Variants of a minibinder against dynactin subunit 5

Target, dynactin subunit 5 from Metschnikowiaceae: MDDWIETGTGNRISRLAAIKGAHRISILENSTICENCTLNGDVTTASPNQPSIVLGKYTYLAANCLLDPPRAKLLPEFAVFADIKVGNYTTIGASSVVRLIQVGNRVLVGSKCILGELSVINDCCIIEDCTVVPPKSVIPPYSKVSGIPGEDYNVEQISASYRKVLEADSRIRHVLE

Starting binder: GKSMAETVAEIKATLERMKKENAEITESVKKNLGGKVGKEFFKNLNKIDFVLDAMILFTEAIEDELAKLA

Folding the sequences together gives this model.
Amino acid sequence: MDDWIETGTGNRISRLAAIKGAHRISILENSTICENCTLNGDVTTASPNQPSIVLGKYTYLAANCLLDPPRAKLLPEFAVFADIKVGNYTTIGASSVVRLIQVGNRVLVGSKCILGELSVINDCCIIEDCTVVPPKSVIPPYSKVSGIPGEDYNVEQISASYRKVLEADSRIRHVLE
Amino acid sequence: GKSMAETVAEIKATLERMKKENAEITESVKKNLGGKVGKEFFKNLNKIDFVLDAMILFTEAIEDELAKLA
């Protein structure tokens, strides 16, 4: 028995992943969701006719990731959540918690990261292992982010050549794992 | 001796030639053996092409960095 579900568009989804609200989740082609990932797609959003979680092509969610749409608005009877959008060629490392609203294309998020509520990570970024991205922060494109706010949090610019390096890294990951 | 830039250019040219040869193999197999080989065979040829694209991207990133030093 295969441990994977393979879709007609080339996606590989572990049978051990918890996909909640699959009809609210859009995955473009050739993406991977590893074991024990949880995607909380069954939340009320401002645009109920649109997906609550969107994964681009060649995305890679390593083991034990949590994609948890953040609260955007509180109404008297219920909470309204914001969508999560993950760009093309973007990797989320193992055991990372994703509560941002957008991570761009060609982003490499390391392991054990916390991507804070309603934050934005633009294209071509590297988020080092064990990094906490603060809520509502906007990370500029071509940034390397490390550390924990209030301790050693740091954002520095990286070379424009990383656009190519990050895409190549994603391509290799999808062939080898 | 060769410069770093010349070496990278030679590596890139080699990778591009390998892509062309892989594409020629893929076409030849489709024409001559199309129904006789399994889909896994073509998946492996596609994986080679995909990895070669990644390697070309790495060489181009090196070229970009070298250009900054000129």

Binding was never measured; all structures and outcomes described here were computed predictions.

Round 1. According to the prediction, p.Glu60Tyr with p.Lys68Ser made the binder far worse at holding the target than the starting design, the initial baseline. Binder Glu60 had rested against target Lys164, and binder Lys68 had hydrogen-bonded to target Ser159. The variant could not be placed reliably, perhaps because it lost both a favorable charge and a long hydrogen-bond donor.

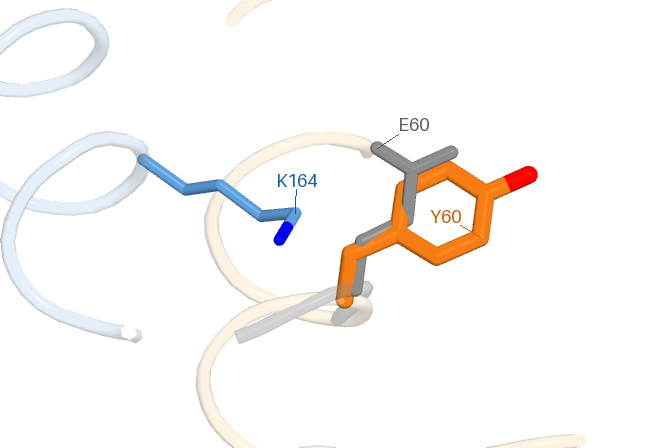
Mutation p.Glu60Tyr beside target Lys164, with the old side chain gray, the new one orange and the target blue. The close-ups each come from a single predicted structure, whose polar contacts are dashed; a bond that most other predictions lack is treated as absent in the text.

Round 2. Introducing p.Ala54Pro and p.Phe58Leu left predicted binding about steady, and the baseline stayed. Proline kept alanine's contacts with target Ala168, Arg171 and Ile172, while leucine, like phenylalanine, covered target Val165 and Ala168. Nearby, binder Phe50 lost touch with target Tyr58 and Arg171, and binder Val51 with target Ile172, at no evident net cost.

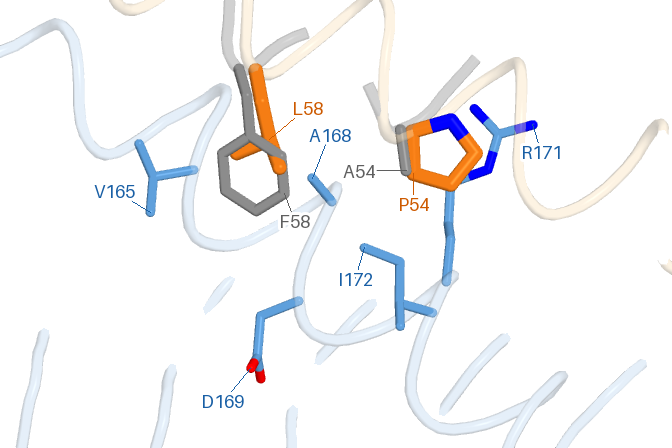
Mutations p.Ala54Pro and p.Phe58Leu with target Val165, Ala168, Arg171 and Ile172.

Round 3. After p.Lys47Glu and p.Ala54Lys, the computed affinity was far lower than the baseline's. Binder Lys47 had leaned on target Val175, and binder Ala54 had sat against the target helix. No dependable complex emerged, possibly because a long, positive lysine fitted poorly beside target Arg171.

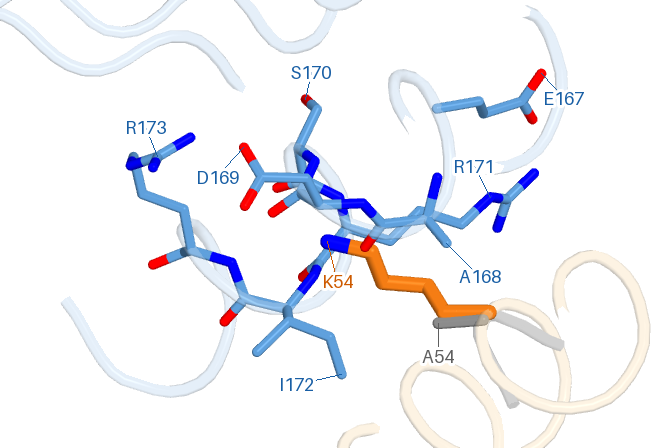
Mutation p.Ala54Lys, overlaid on the baseline pose, with target Ala168, Arg171 and Ile172.

Round 4. Upon mutations p.Asp53Glu and p.Glu60Asn, the complex was predicted to form far less readily. In the baseline, binder Asp53 made a salt bridge with target Arg171, and binder Glu60 met target Lys164. The variant lengthened one acid and neutralized the other, but its position was too uncertain to show which mattered.

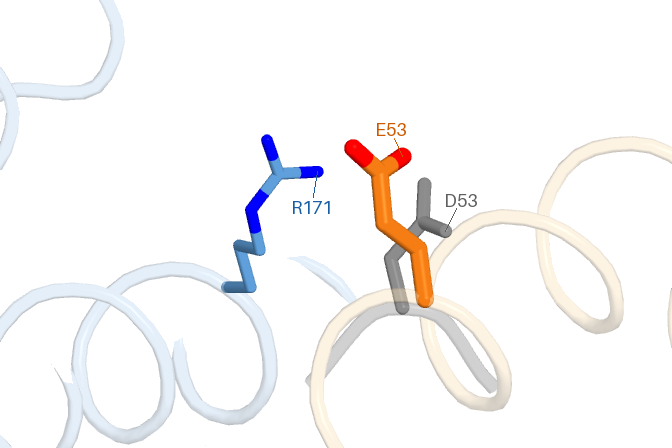
Mutation p.Asp53Glu, overlaid on the baseline pose, with target Arg171.

Round 5. The modelled effect of p.Phe50Tyr and p.Val51Met was reduced target engagement relative to the baseline. Binder Phe50 had lain against target Tyr58, Arg171 and Val175, and binder Val51 against target Ile172 and Val175. Without a trustworthy arrangement, neither the added hydroxyl nor the flexible methionine could be singled out.

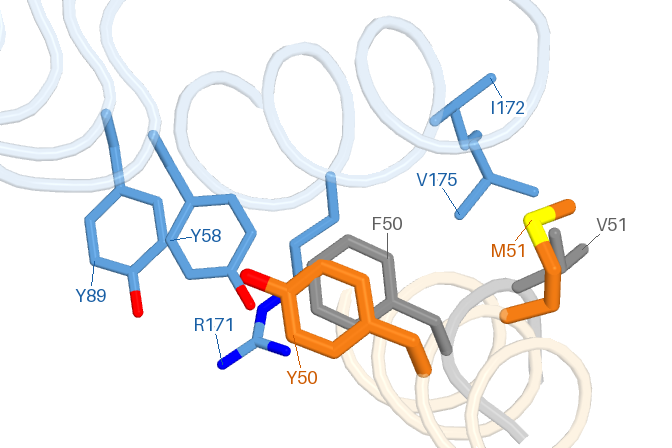
Mutations p.Phe50Tyr and p.Val51Met with target Tyr58, Arg171, Ile172 and Val175.

Round 6. By the model's reckoning, the variant with p.Leu57Trp and p.Ala61Thr was a far weaker binder than the baseline. Binder Leu57 had nestled among target Lys164, Glu167 and Ala168, while binder Ala61 only grazed target Ser161, Lys164 and Val165. No clear binding mode remained, suggesting that the added bulk crowded the facing helices.

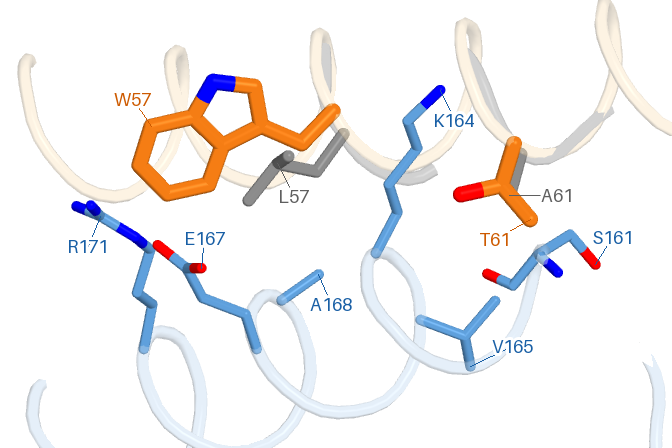
Mutations p.Leu57Trp and p.Ala61Thr, overlaid on the baseline pose, with target Ser161, Lys164, Glu167 and Ala168.

Round 7. The prediction was that p.Phe50Trp with p.Leu57Ala made the binder much worse at holding the target. The variant had no reliable placement. Alanine was probably too short to replace leucine against target Lys164, Glu167 and Ala168, although this round alone could not separate the mutations.

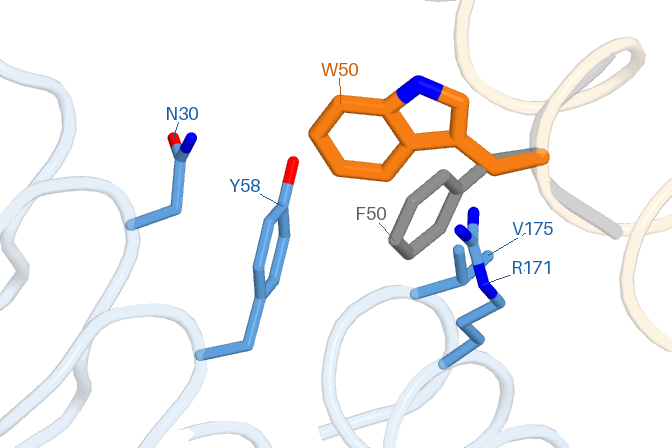
Mutation p.Phe50Trp, overlaid on the baseline pose, with target Tyr58, Arg171 and Val175.

Round 8. Introducing p.Phe50Trp and p.Asp64Glu gave tighter predicted binding, and this variant became the baseline. Binder Trp50 kept the contacts with target Tyr58, Arg171 and Val175 and added a hydrogen bond to that arginine's backbone. The longer binder Glu64 preserved the salt bridge to target Lys164 and also reached target Ser161. Either could have supplied the gain, and the tolerance of tryptophan here pointed to p.Leu57Ala as the liability in round 7.

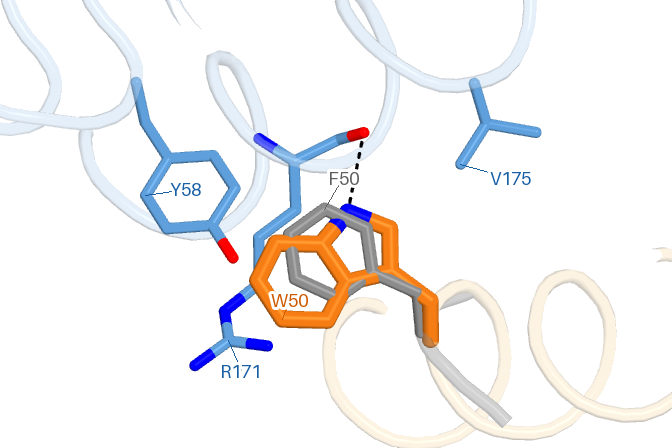
Mutation p.Phe50Trp with target Tyr58, Arg171 and Val175.

Round 9. After p.Glu64Leu and p.Glu65Asp, the expected affinity fell far below the new baseline's. Leucine could not form a salt bridge with target Lys164, and the shorter aspartate may have missed the hydrogen bonds that binder Glu65 made to target Ser159 and Ser161. The variant's own contacts remained uncertain.

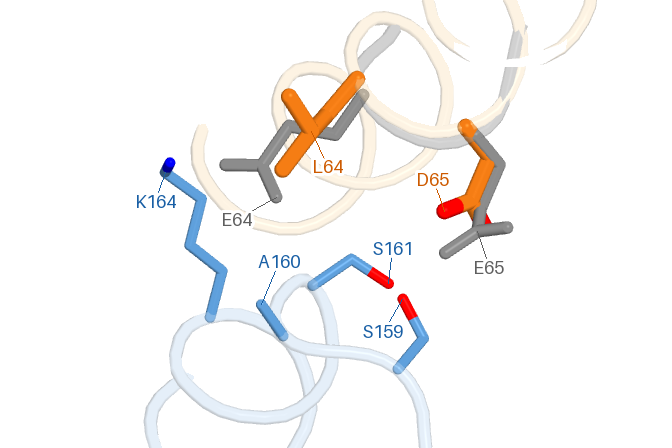
Mutations p.Glu64Leu and p.Glu65Asp, overlaid on the baseline pose, with target Ser159, Ser161 and Lys164.

Round 10. With p.Ala54Val and p.Leu57Val, the modelled complex formed far less readily. Both original residues had touched target Ala168, and the variant found no convincing fit. Valine branches close to the backbone and favors helices less than either, which may have disturbed this close approach.

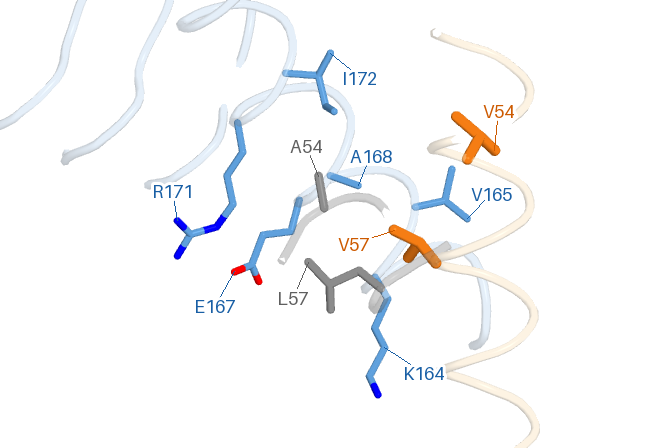
Mutations p.Ala54Val and p.Leu57Val with target Lys164, Glu167, Ala168 and Ile172.

Round 11. The computed effect of p.Trp50Ile and p.Phe58Leu was improved target engagement, and both were carried forward. Binder Ile50 held target Arg171 and Val175 but gave up target Tyr58 and the backbone hydrogen bond, so those interactions appeared dispensable. Binder Leu58 still covered target Val165 and Ala168. The contacts alone did not explain the gain.

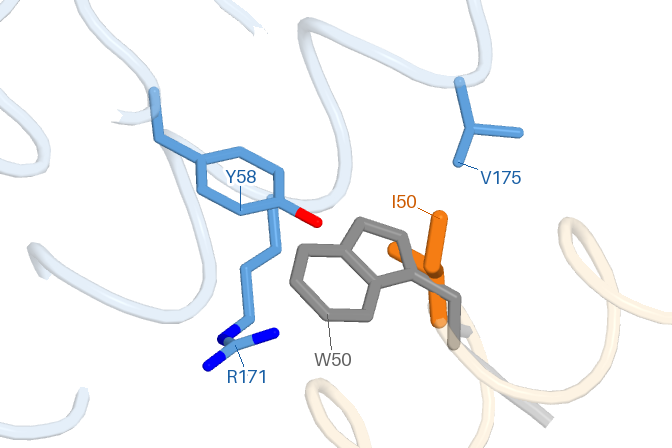
Mutation p.Trp50Ile with target Tyr58, Arg171 and Val175.

Round 12. By the model's estimate, the variant with p.Val51Leu and p.Asp53Val was a stronger binder than the baseline, which it replaced. Binder Leu51 retained target Ile172 and Val175 as partners. Binder Asp53 had by then only brushed target Arg171, whereas valine packed against it. Better nonpolar contact at either position was a plausible cause.

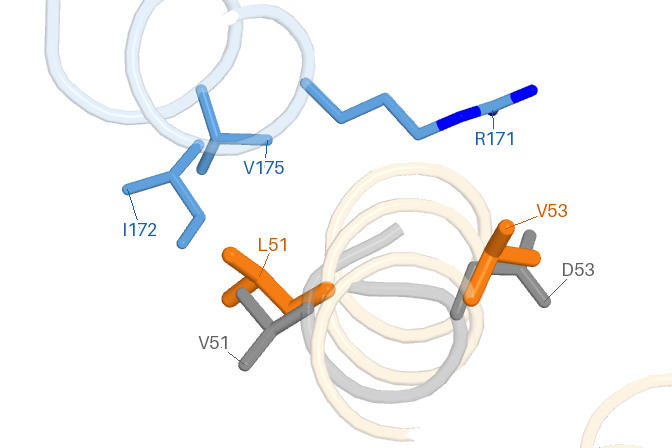
Mutations p.Val51Leu and p.Asp53Val with target Arg171, Ile172 and Val175.

Round 13. According to the prediction, p.Leu51Phe with p.Glu64Lys left the binder far less able to hold the target. No credible interface was obtained. Lysine put a like charge where glutamate had paired with target Lys164, and phenylalanine may have been too bulky for leucine's place against target Ile172 and Val175.

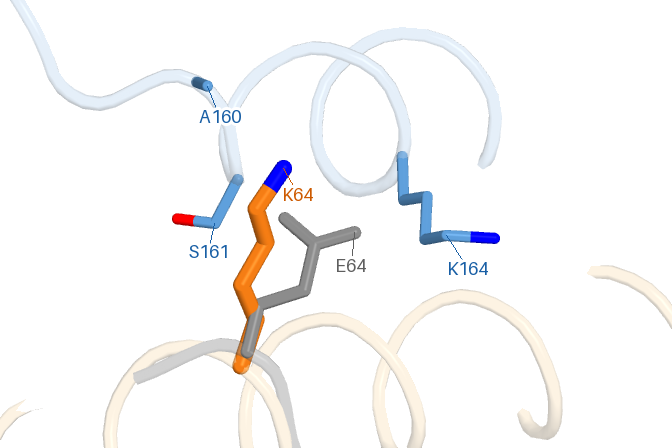
Mutation p.Glu64Lys with target Ala160, Ser161 and Lys164.

Round 14. Introducing p.Leu57Ser and p.Glu65Asp gave much looser predicted binding than the baseline's. The variant's placement was doubtful. Small, polar serine presumably forfeited leucine's packing around target Ala168, while aspartate shortened the reach toward target Ser159 and Ser161.

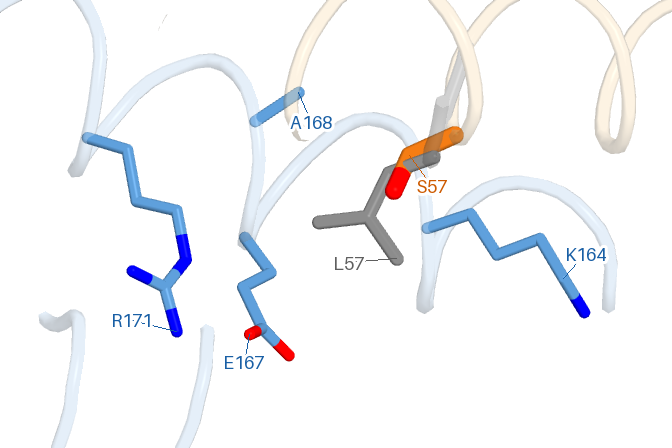
Mutation p.Leu57Ser with target Lys164, Glu167, Ala168 and Arg171.

Round 15. After p.Leu57Tyr and p.Lys68Asn, the computed affinity was far lower. New contacts could not be assigned, but the rigid ring may have fitted poorly between target Lys164 and Ala168, and asparagine may have fallen short of lysine's hydrogen bond to target Ser159.

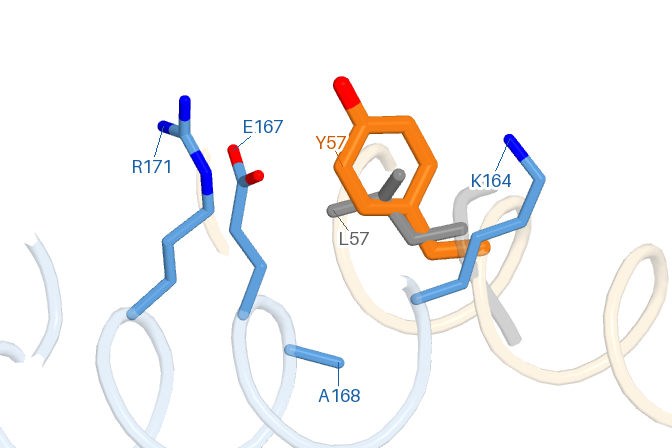
Mutation p.Leu57Tyr with target Lys164, Glu167, Ala168 and Arg171.

Round 16. Upon mutations p.Ala23Arg and p.Val53Gly, the complex was expected to form less readily than the baseline's. Position 23, in the binder's first helix, made no lasting target contact before or after. Glycine lost valine's packing against target Arg171 and may also have loosened the binder's second helix, making it the likelier cause.

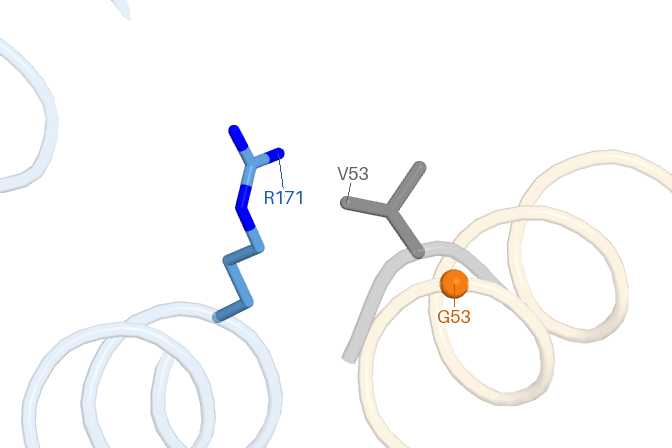
Mutation p.Val53Gly with target Arg171.

Round 17. The predicted effect of p.Leu57Tyr and p.Glu65Tyr was sharply reduced target engagement. Aromatic rings replaced both the leucine lying against the target helix and the carboxylate bonded to target Ser159 and Ser161. No dependable arrangement resulted, and either change could have been responsible.

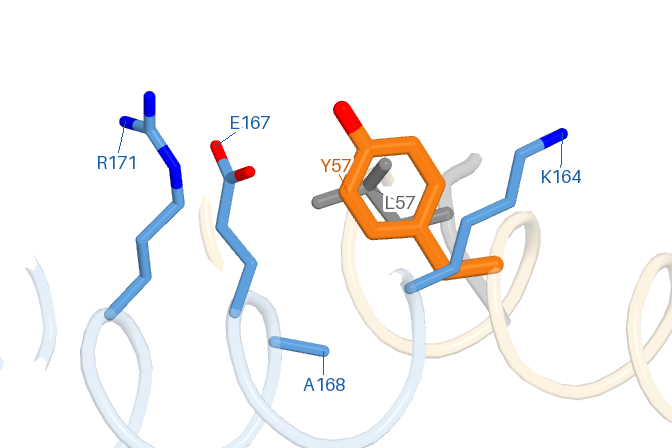
Mutation p.Leu57Tyr beside target Lys164, Glu167, Ala168 and Arg171.

Round 18. By the model's reckoning, the variant with p.Leu51Phe and p.Leu57Val was a far weaker binder than the baseline. The leucines had met target Ile172 and Val175, and target Lys164, Glu167 and Ala168, respectively. Their replacements were also nonpolar yet gave no reliable complex, suggesting that shape mattered as well as hydrophobicity.

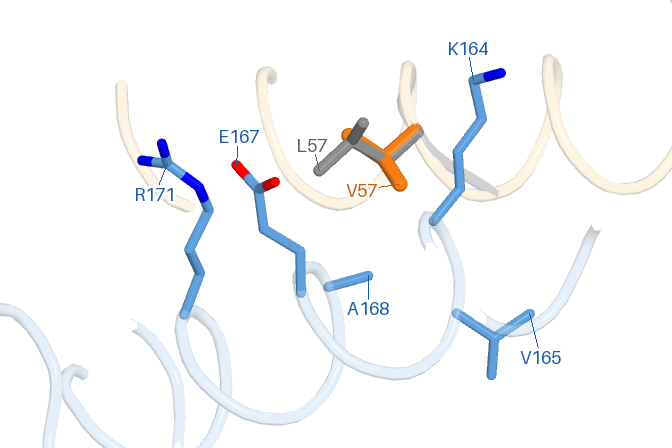
Mutation p.Leu57Val, overlaid on the baseline pose, with target Lys164, Glu167 and Ala168.

The best design was that of round 12, predicted to be far better than the start. Relative to the starting binder, it carried p.Phe50Ile, p.Val51Leu, p.Asp53Val, p.Phe58Leu and p.Asp64Glu.

Final binder: GKSMAETVAEIKATLERMKKENAEITESVKKNLGGKVGKEFFKNLNKIDILLVAMILLTEAIEEELAKLA

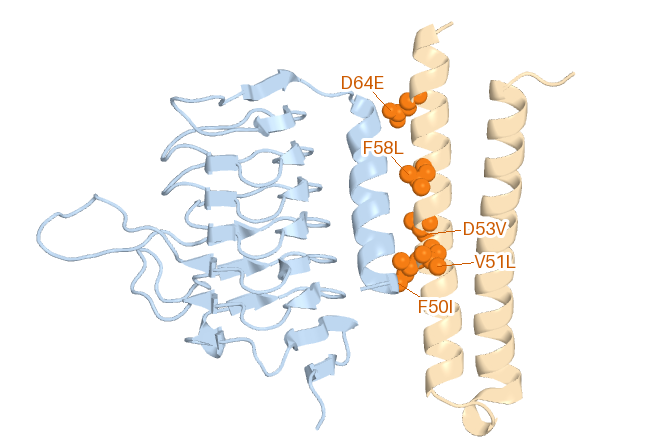
The final complex, with the target pale blue, the binder pale orange and side chains that differ from the start as orange spheres.

The predictions favored a binder whose second helix laid a mostly aliphatic face along the target from Lys164 to Val175. Binder Ile50, Leu51 and Val53 together covered target Arg171, Ile172 and Val175, flanked by binder Lys47. Binder Ala54, Leu57 and Leu58 surrounded target Ala168. Position 50 accepted aromatic or aliphatic side chains and position 58 either phenylalanine or leucine, whereas position 54 seemed to need a compact residue. At the polar end, the favored design set binder Glu60 and Glu64 against target Lys164, with hydrogen bonds from binder Glu65 to target Ser159 and Ser161, and from binder Lys68 to target Ser159.

The predictions disfavored every variant that replaced binder Leu57, removed the acid at 60 or 64, or altered Lys47, Glu65 or Lys68. They also disfavored binders with phenylalanine at 51, glycine at 53, lysine or valine at 54, or Tyr50 together with Met51. Because the mutations always came in pairs, each preference remained an inference, with leucine at 57 the most repeatedly supported.